Engineer: The target is a bacterial DUF4911 domain-containing protein: MIHSPPSTSGNHLECLTRKVFRVDRRDIAYFRFTLESYAGMAMVTTLDPGPALVAVLIAPGCEDTVLEVVEALRQEEGLAIDAEKEIHNINKLL

The starting minibinder is: QPKLSIKEYVRALRRAYRRLVRAYRAGRYSSKEEAVEDFGRRVRRKGIEVSEEALRSVVRDLR

Analyst: Every structure and binding outcome here is a computed prediction, not a measurement.

Engineer: The first trial is Y17A/E53T. Binder Tyr17 rests against target Tyr30 and Phe33, while binder Glu53 grazes target Glu36. Is predicted binding up, down or flat?

Analyst: Down sharply, with no reliable bound arrangement. Removing a ring from an aromatic cluster is a plausible cause, though this pair cannot separate the edits.

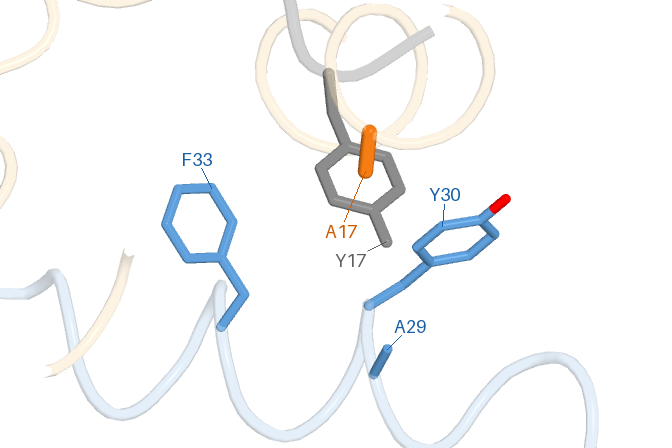
Y17A beside target Ala29, Tyr30 and Phe33, with the old side chain gray, the new one orange and target residues blue. Dashes in these pictures mark polar contacts in a single prediction; the text follows the consensus of the predictions, so the two can differ.

Engineer: In E53S/D61F, binder Glu53 changes along with Asp61, which touches target Ala29 and forms a salt bridge with Arg32. Is the prediction affinity-enhancing, affinity-reducing or neutral?

Analyst: Strongly affinity-reducing in the model, and the binder's placement becomes uncertain. Phenylalanine cannot keep the salt bridge, which may contribute.

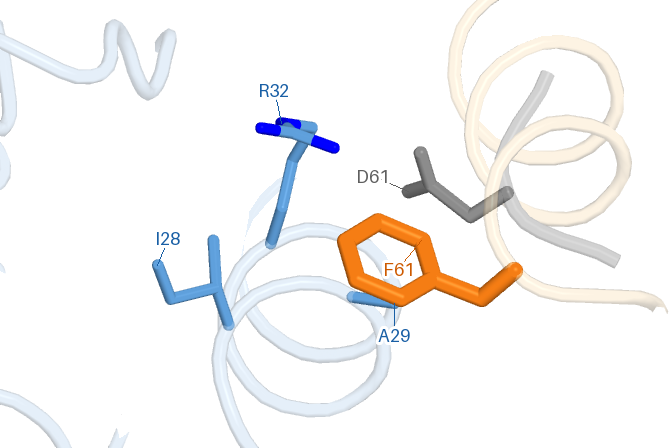
D61F laid onto the earlier design's pose, near target Ile28, Ala29 and Arg32.

Engineer: Binder Ile6 lies against target Glu68 and Val69. Binder Arg14 contacts target Tyr30 and pairs with Glu77. Does I6M/R14Y impair predicted binding?

Analyst: Yes, severely, and no dependable complex emerges. Flexible methionine or bulky tyrosine might fit poorly along the binder's first helix.

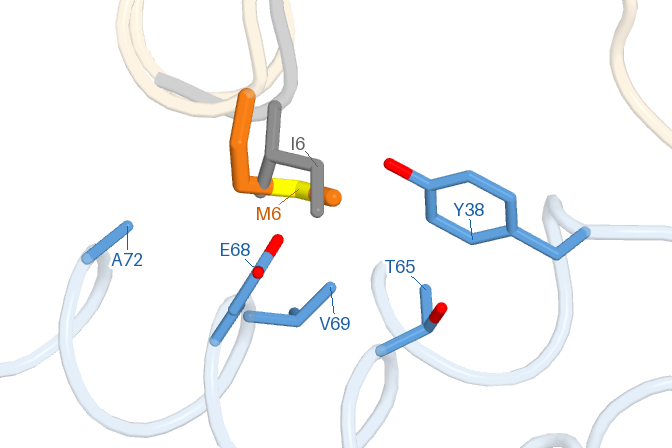
I6M among target Tyr38, Thr65, Glu68, Val69 and Ala72.

Engineer: D61M alone replaces the aspartate that meets target Ala29 and Arg32. Up, down or flat?

Analyst: Predicted binding is down, without a trustworthy pose. Methionine is uncharged, so the loss suggests that target Arg32 favors an acidic partner here.

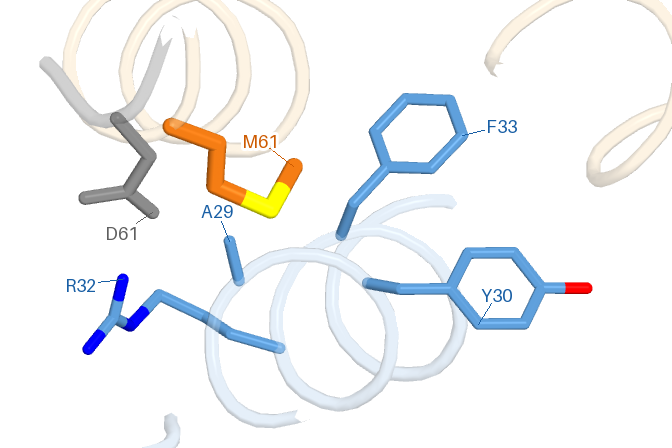
D61M overlaid on the earlier design's pose, with target Ala29, Tyr30, Arg32 and Phe33.

Engineer: Y9V changes a first-helix tyrosine lying against target Ser37 and Tyr38. How do you classify it?

Analyst: Affinity-reducing, by prediction. Valine keeps only the contact with target Tyr38, and binder Ser51 loses its backbone hydrogen bond to target Ser37. The larger ring probably helps seat this edge of the interface.

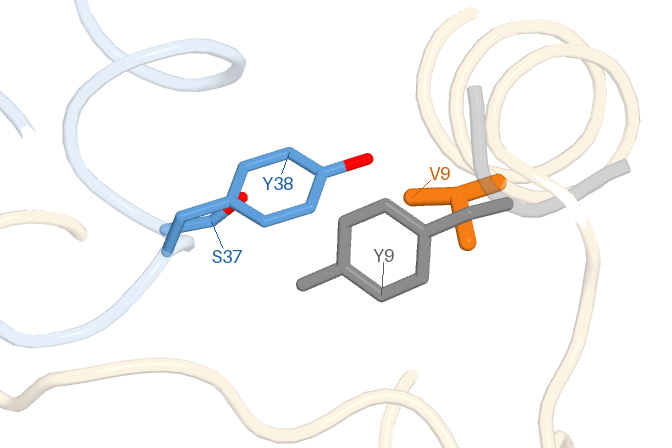
Y9V next to target Ser37 and Tyr38.

Engineer: Y9A/A54G changes that tyrosine and binder Ala54, which nestles against target Phe33, Glu36 and Ser37. Is binding impaired?

Analyst: Yes, a large loss is predicted, with no clear docking position. Both edits remove packing surface, and glycine may also loosen the binder's third helix.

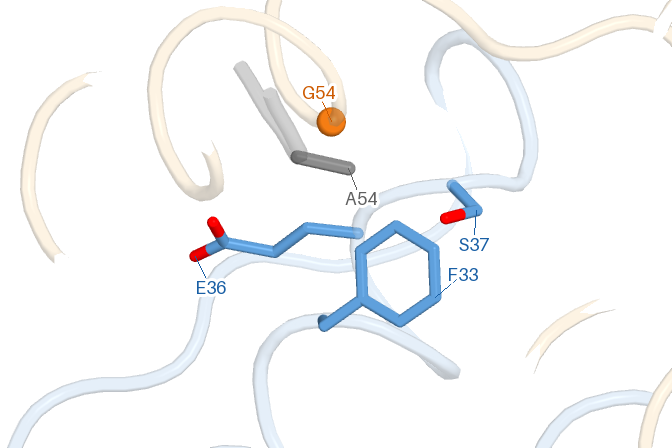
A54G facing target Phe33, Glu36 and Ser37.

Engineer: Y17Q alone replaces the ring touching target Tyr30 and Phe33. Which way does predicted binding go?

Analyst: Far down, and the binder cannot be placed reliably. Polar glutamine likely makes a poor substitute for a broad ring against two aromatic neighbors.

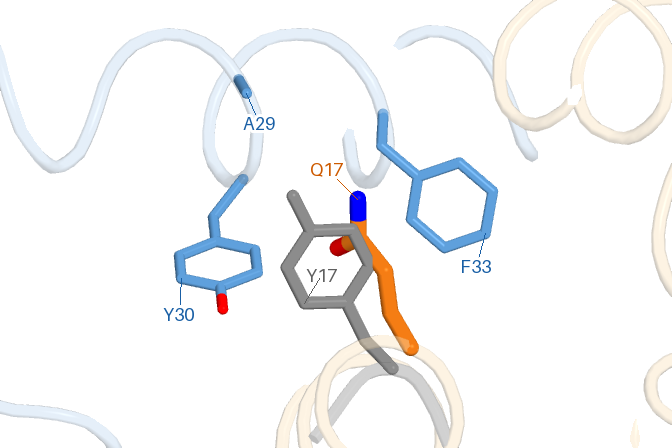
Y17Q near target Ala29, Tyr30 and Phe33.

Engineer: E53Q changes the third-helix glutamate that grazes target Glu36. Enhancing, reducing or neutral?

Analyst: Affinity-enhancing in the prediction, so this variant replaces the starting design as the running best. Glutamine lies against target Glu36 and hydrogen-bonds to it. Removing a negative charge beside another probably helps.

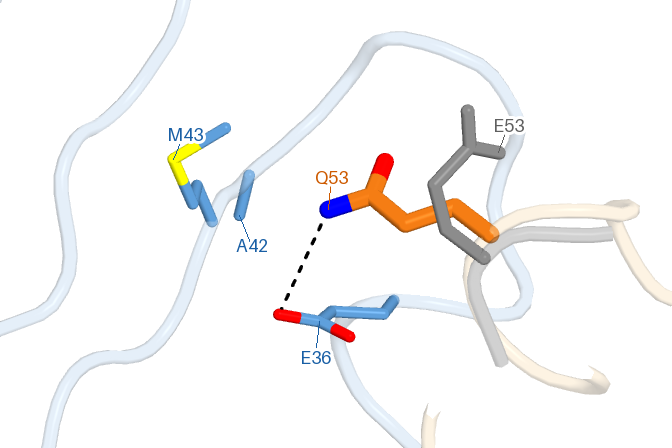
E53Q with target Glu36, Ala42 and Met43.

Engineer: Binder Lys7 touches target Glu76. Binder Ser51, in a loop, contacts target Ser37 and Ala39 and hydrogen-bonds to the backbone of Glu36 and Ser37. Does K7S/S51L impair binding?

Analyst: Yes, predicted binding falls steeply, leaving no credible pose. Leucine lacks serine's hydroxyl and may crowd this close approach, though losing the lysine could also matter.

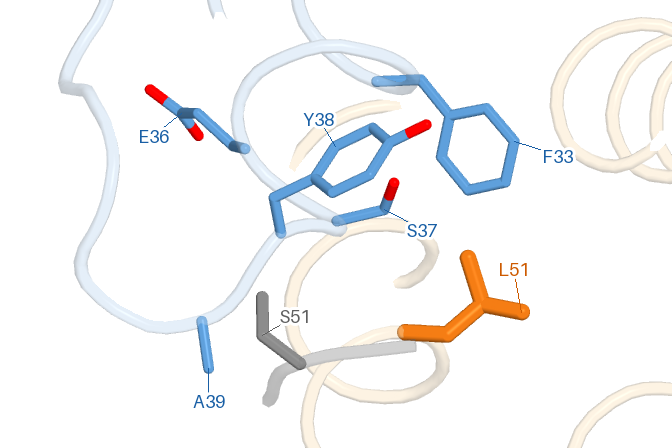
S51L beside target Phe33, Glu36, Ser37, Tyr38 and Ala39.

Engineer: P2R/A54P changes binder Pro2, which has no lasting target contact, and Ala54, against target Phe33, Glu36 and Ser37. Up, down or flat?

Analyst: Modelled binding is down. Binder Arg2 stays free, and Pro54 touches only target Phe33. Binder Ser51 loses both hydrogen bonds, and Tyr17 leaves target Phe33. Binder Tyr9 gains hydrogen bonds to the target backbone and binder Leu55 reaches target Phe33, apparently without compensating. Proline may shift how the third helix sits.

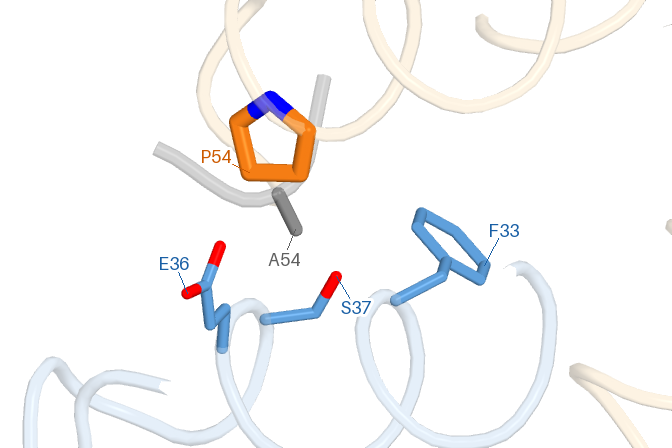
A54P opposite target Phe33, Glu36 and Ser37.

Engineer: In the running best, binder Arg11 brushes target Glu76 and Glu77, and binder Arg18 brushes the latter. How does R11V/R18V classify?

Analyst: Neutral for predicted affinity, so it is not kept. Binder Val11 rests on target Glu76, while Val18 makes no persistent contact. These arginines seem to contribute little in this design.

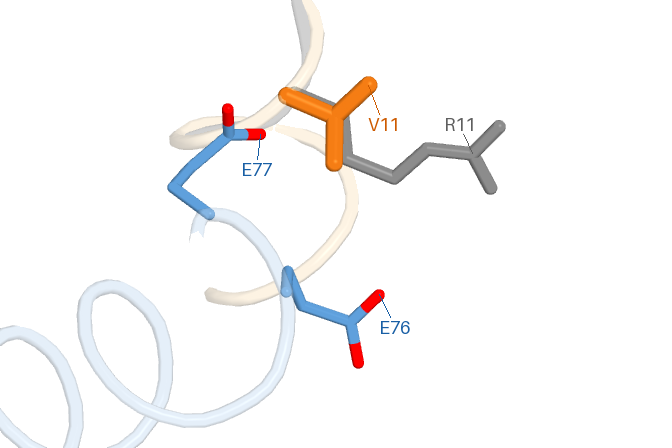
R11V near target Glu76 and Glu77.

Engineer: Binder Ser57 touches target Arg32 and hydrogen-bonds to Glu36. Does S57R impair predicted binding?

Analyst: Yes, greatly. The arginine forms a salt bridge with target Glu36 but sits near positive Arg32. Binder Tyr9 and Val10 gain hydrogen bonds, yet Ser51 loses one, and Tyr9 and Tyr17 lose contact with target Ser37 and Phe33, respectively. Bulk and repulsion probably unsettle the interface.

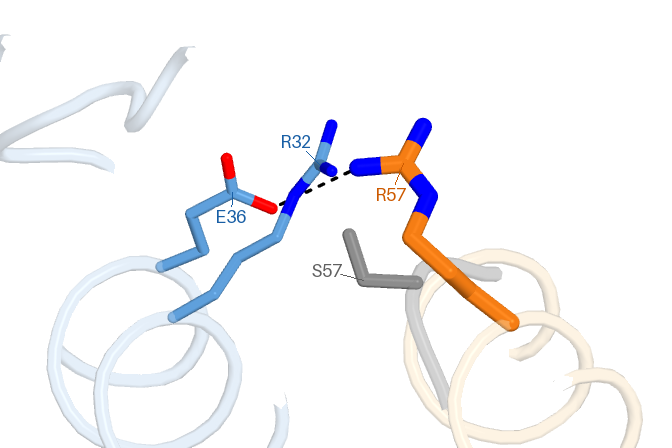
S57R with target Arg32 and Glu36.

Engineer: K3P/V59K changes binder Lys3, in a loop, and Val59, in the third helix. Neither steadily touches the target. Up, down or flat?

Analyst: Predicted binding is up, and both edits join E53Q in the running best. Neither new residue engages the target consistently, so the contacts do not explain the gain.

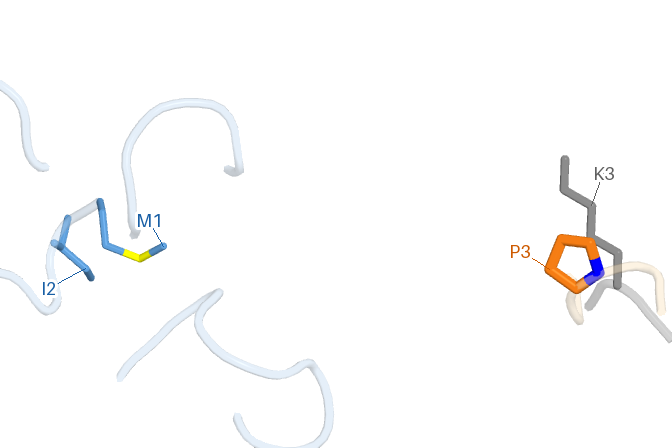
K3P shown with target Met1 and Ile2.

Engineer: Binder Leu13 sits on target Phe33 and Thr34, and binder Asp61 still meets target Ala29 and Arg32. Which class fits L13M/D61E?

Analyst: Strongly affinity-reducing, as computed, with the bound arrangement unresolved. The edits preserve hydrophobicity and charge, so shape or reach likely matters at one or both sites.

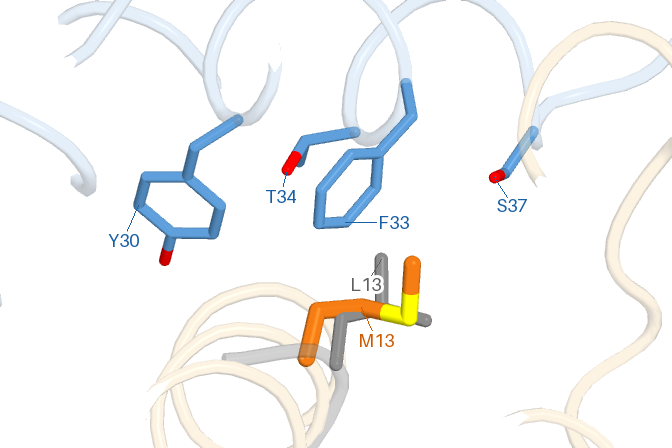
L13M among target Tyr30, Phe33, Thr34 and Ser37.

Engineer: R14A/E49P replaces the arginine that contacts target Tyr30 and pairs with Glu77, plus a loop glutamate skimming target Ser37. Does it impair binding?

Analyst: No, predicted binding improves, and both edits enter the running best. Alanine keeps both neighbors without the salt bridge, and proline still skims target Ser37. Binder Leu13 takes over from Tyr9 against that serine. Alanine may allow a closer fit, or proline may stiffen the loop, but neither is tested alone.

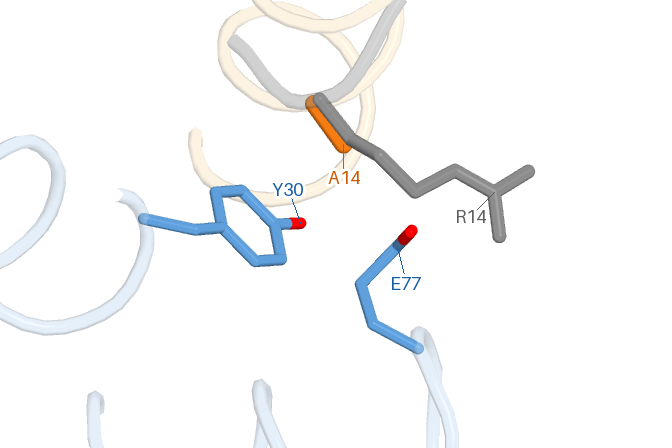
R14A beside target Tyr30 and Glu77.

Engineer: Binder Gln53 now hydrogen-bonds to target Glu36 and the backbone of Ala42. Up, down or flat after Q53R?

Analyst: Flat in the prediction, so glutamine stays. Arginine trades those bonds for packing against target Glu36 and Met43. Avoiding negative charge here may matter more than any particular hydrogen bond.

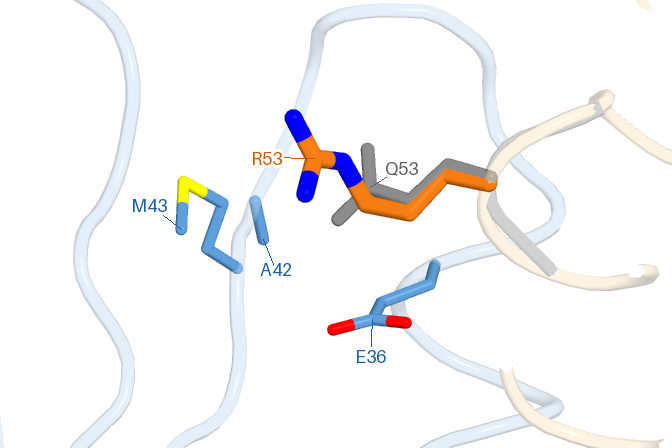
Q53R near target Glu36, Ala42 and Met43.

Engineer: Y17V puts valine in place of the ring against target Tyr30 and Phe33. Enhancing, reducing or neutral?

Analyst: Predicted affinity is greatly reduced. Valine touches target Phe33 but not Tyr30, and binder Leu13, Gln53 and Ala54 each lose an interaction. Together with the glutamine result, this suggests that the site needs a large aromatic surface.

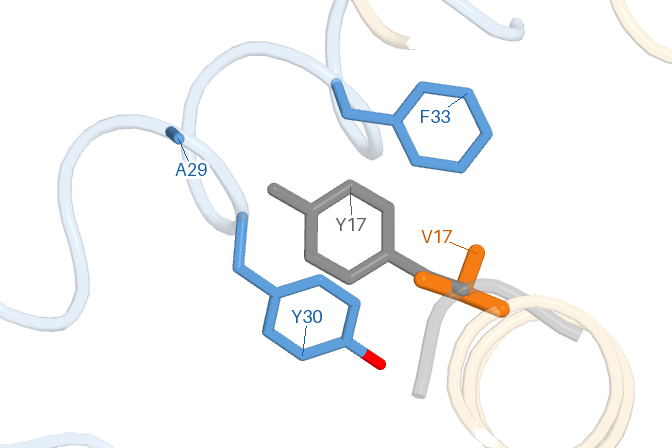
Y17V facing target Ala29, Tyr30 and Phe33.

Engineer: Which design is best overall?

Analyst: The one carrying K3P/R14A/E49P/E53Q/V59K, predicted to bind far better than the start, with a confidently modelled interface: QPPLSIKEYVRALARAYRRLVRAYRAGRYSSKEEAVEDFGRRVRRKGIPVSEQALRSVKRDLR

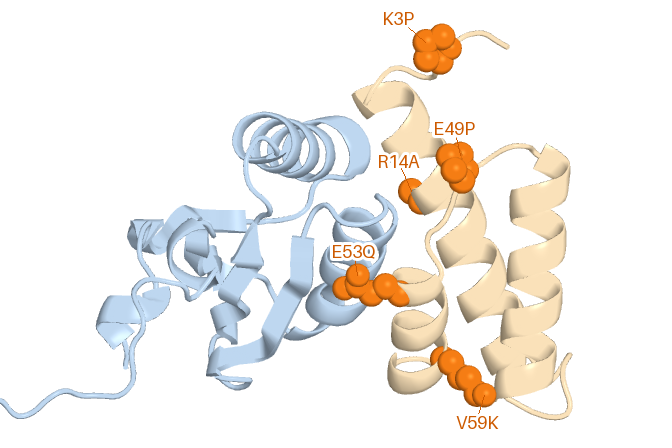
The final complex, with the target pale blue, the binder pale orange and side chains that differ from the start as orange spheres.

Engineer: What does this target want from a binder?

Analyst: The predictions favor hydrophobic cover for target Phe33, supplied by binder Leu13, Tyr17, Phe39, Val50, Ala54 and Val58. Tyrosine is preferred at binder positions 17 and 9, reaching target Tyr30 and Tyr38. Binder Ile6 and Val10 extend the packing to target Val69, Ala72 and Leu73.

Around that core, they favor binder Asp61 opposite target Arg32, and a small Ser57 and a glutamine or arginine at position 53 beside target Glu36. Binder Ser51 and Ala54 also seem best kept, although that evidence comes from paired edits, as does the support for Pro3, Ala14, Pro49 and Lys59.

They disfavor shrinking either tyrosine, removing the charge at position 61, or placing an acid at 53 or an arginine at 57. An added salt bridge is no guarantee of better predicted binding when the surrounding fit suffers.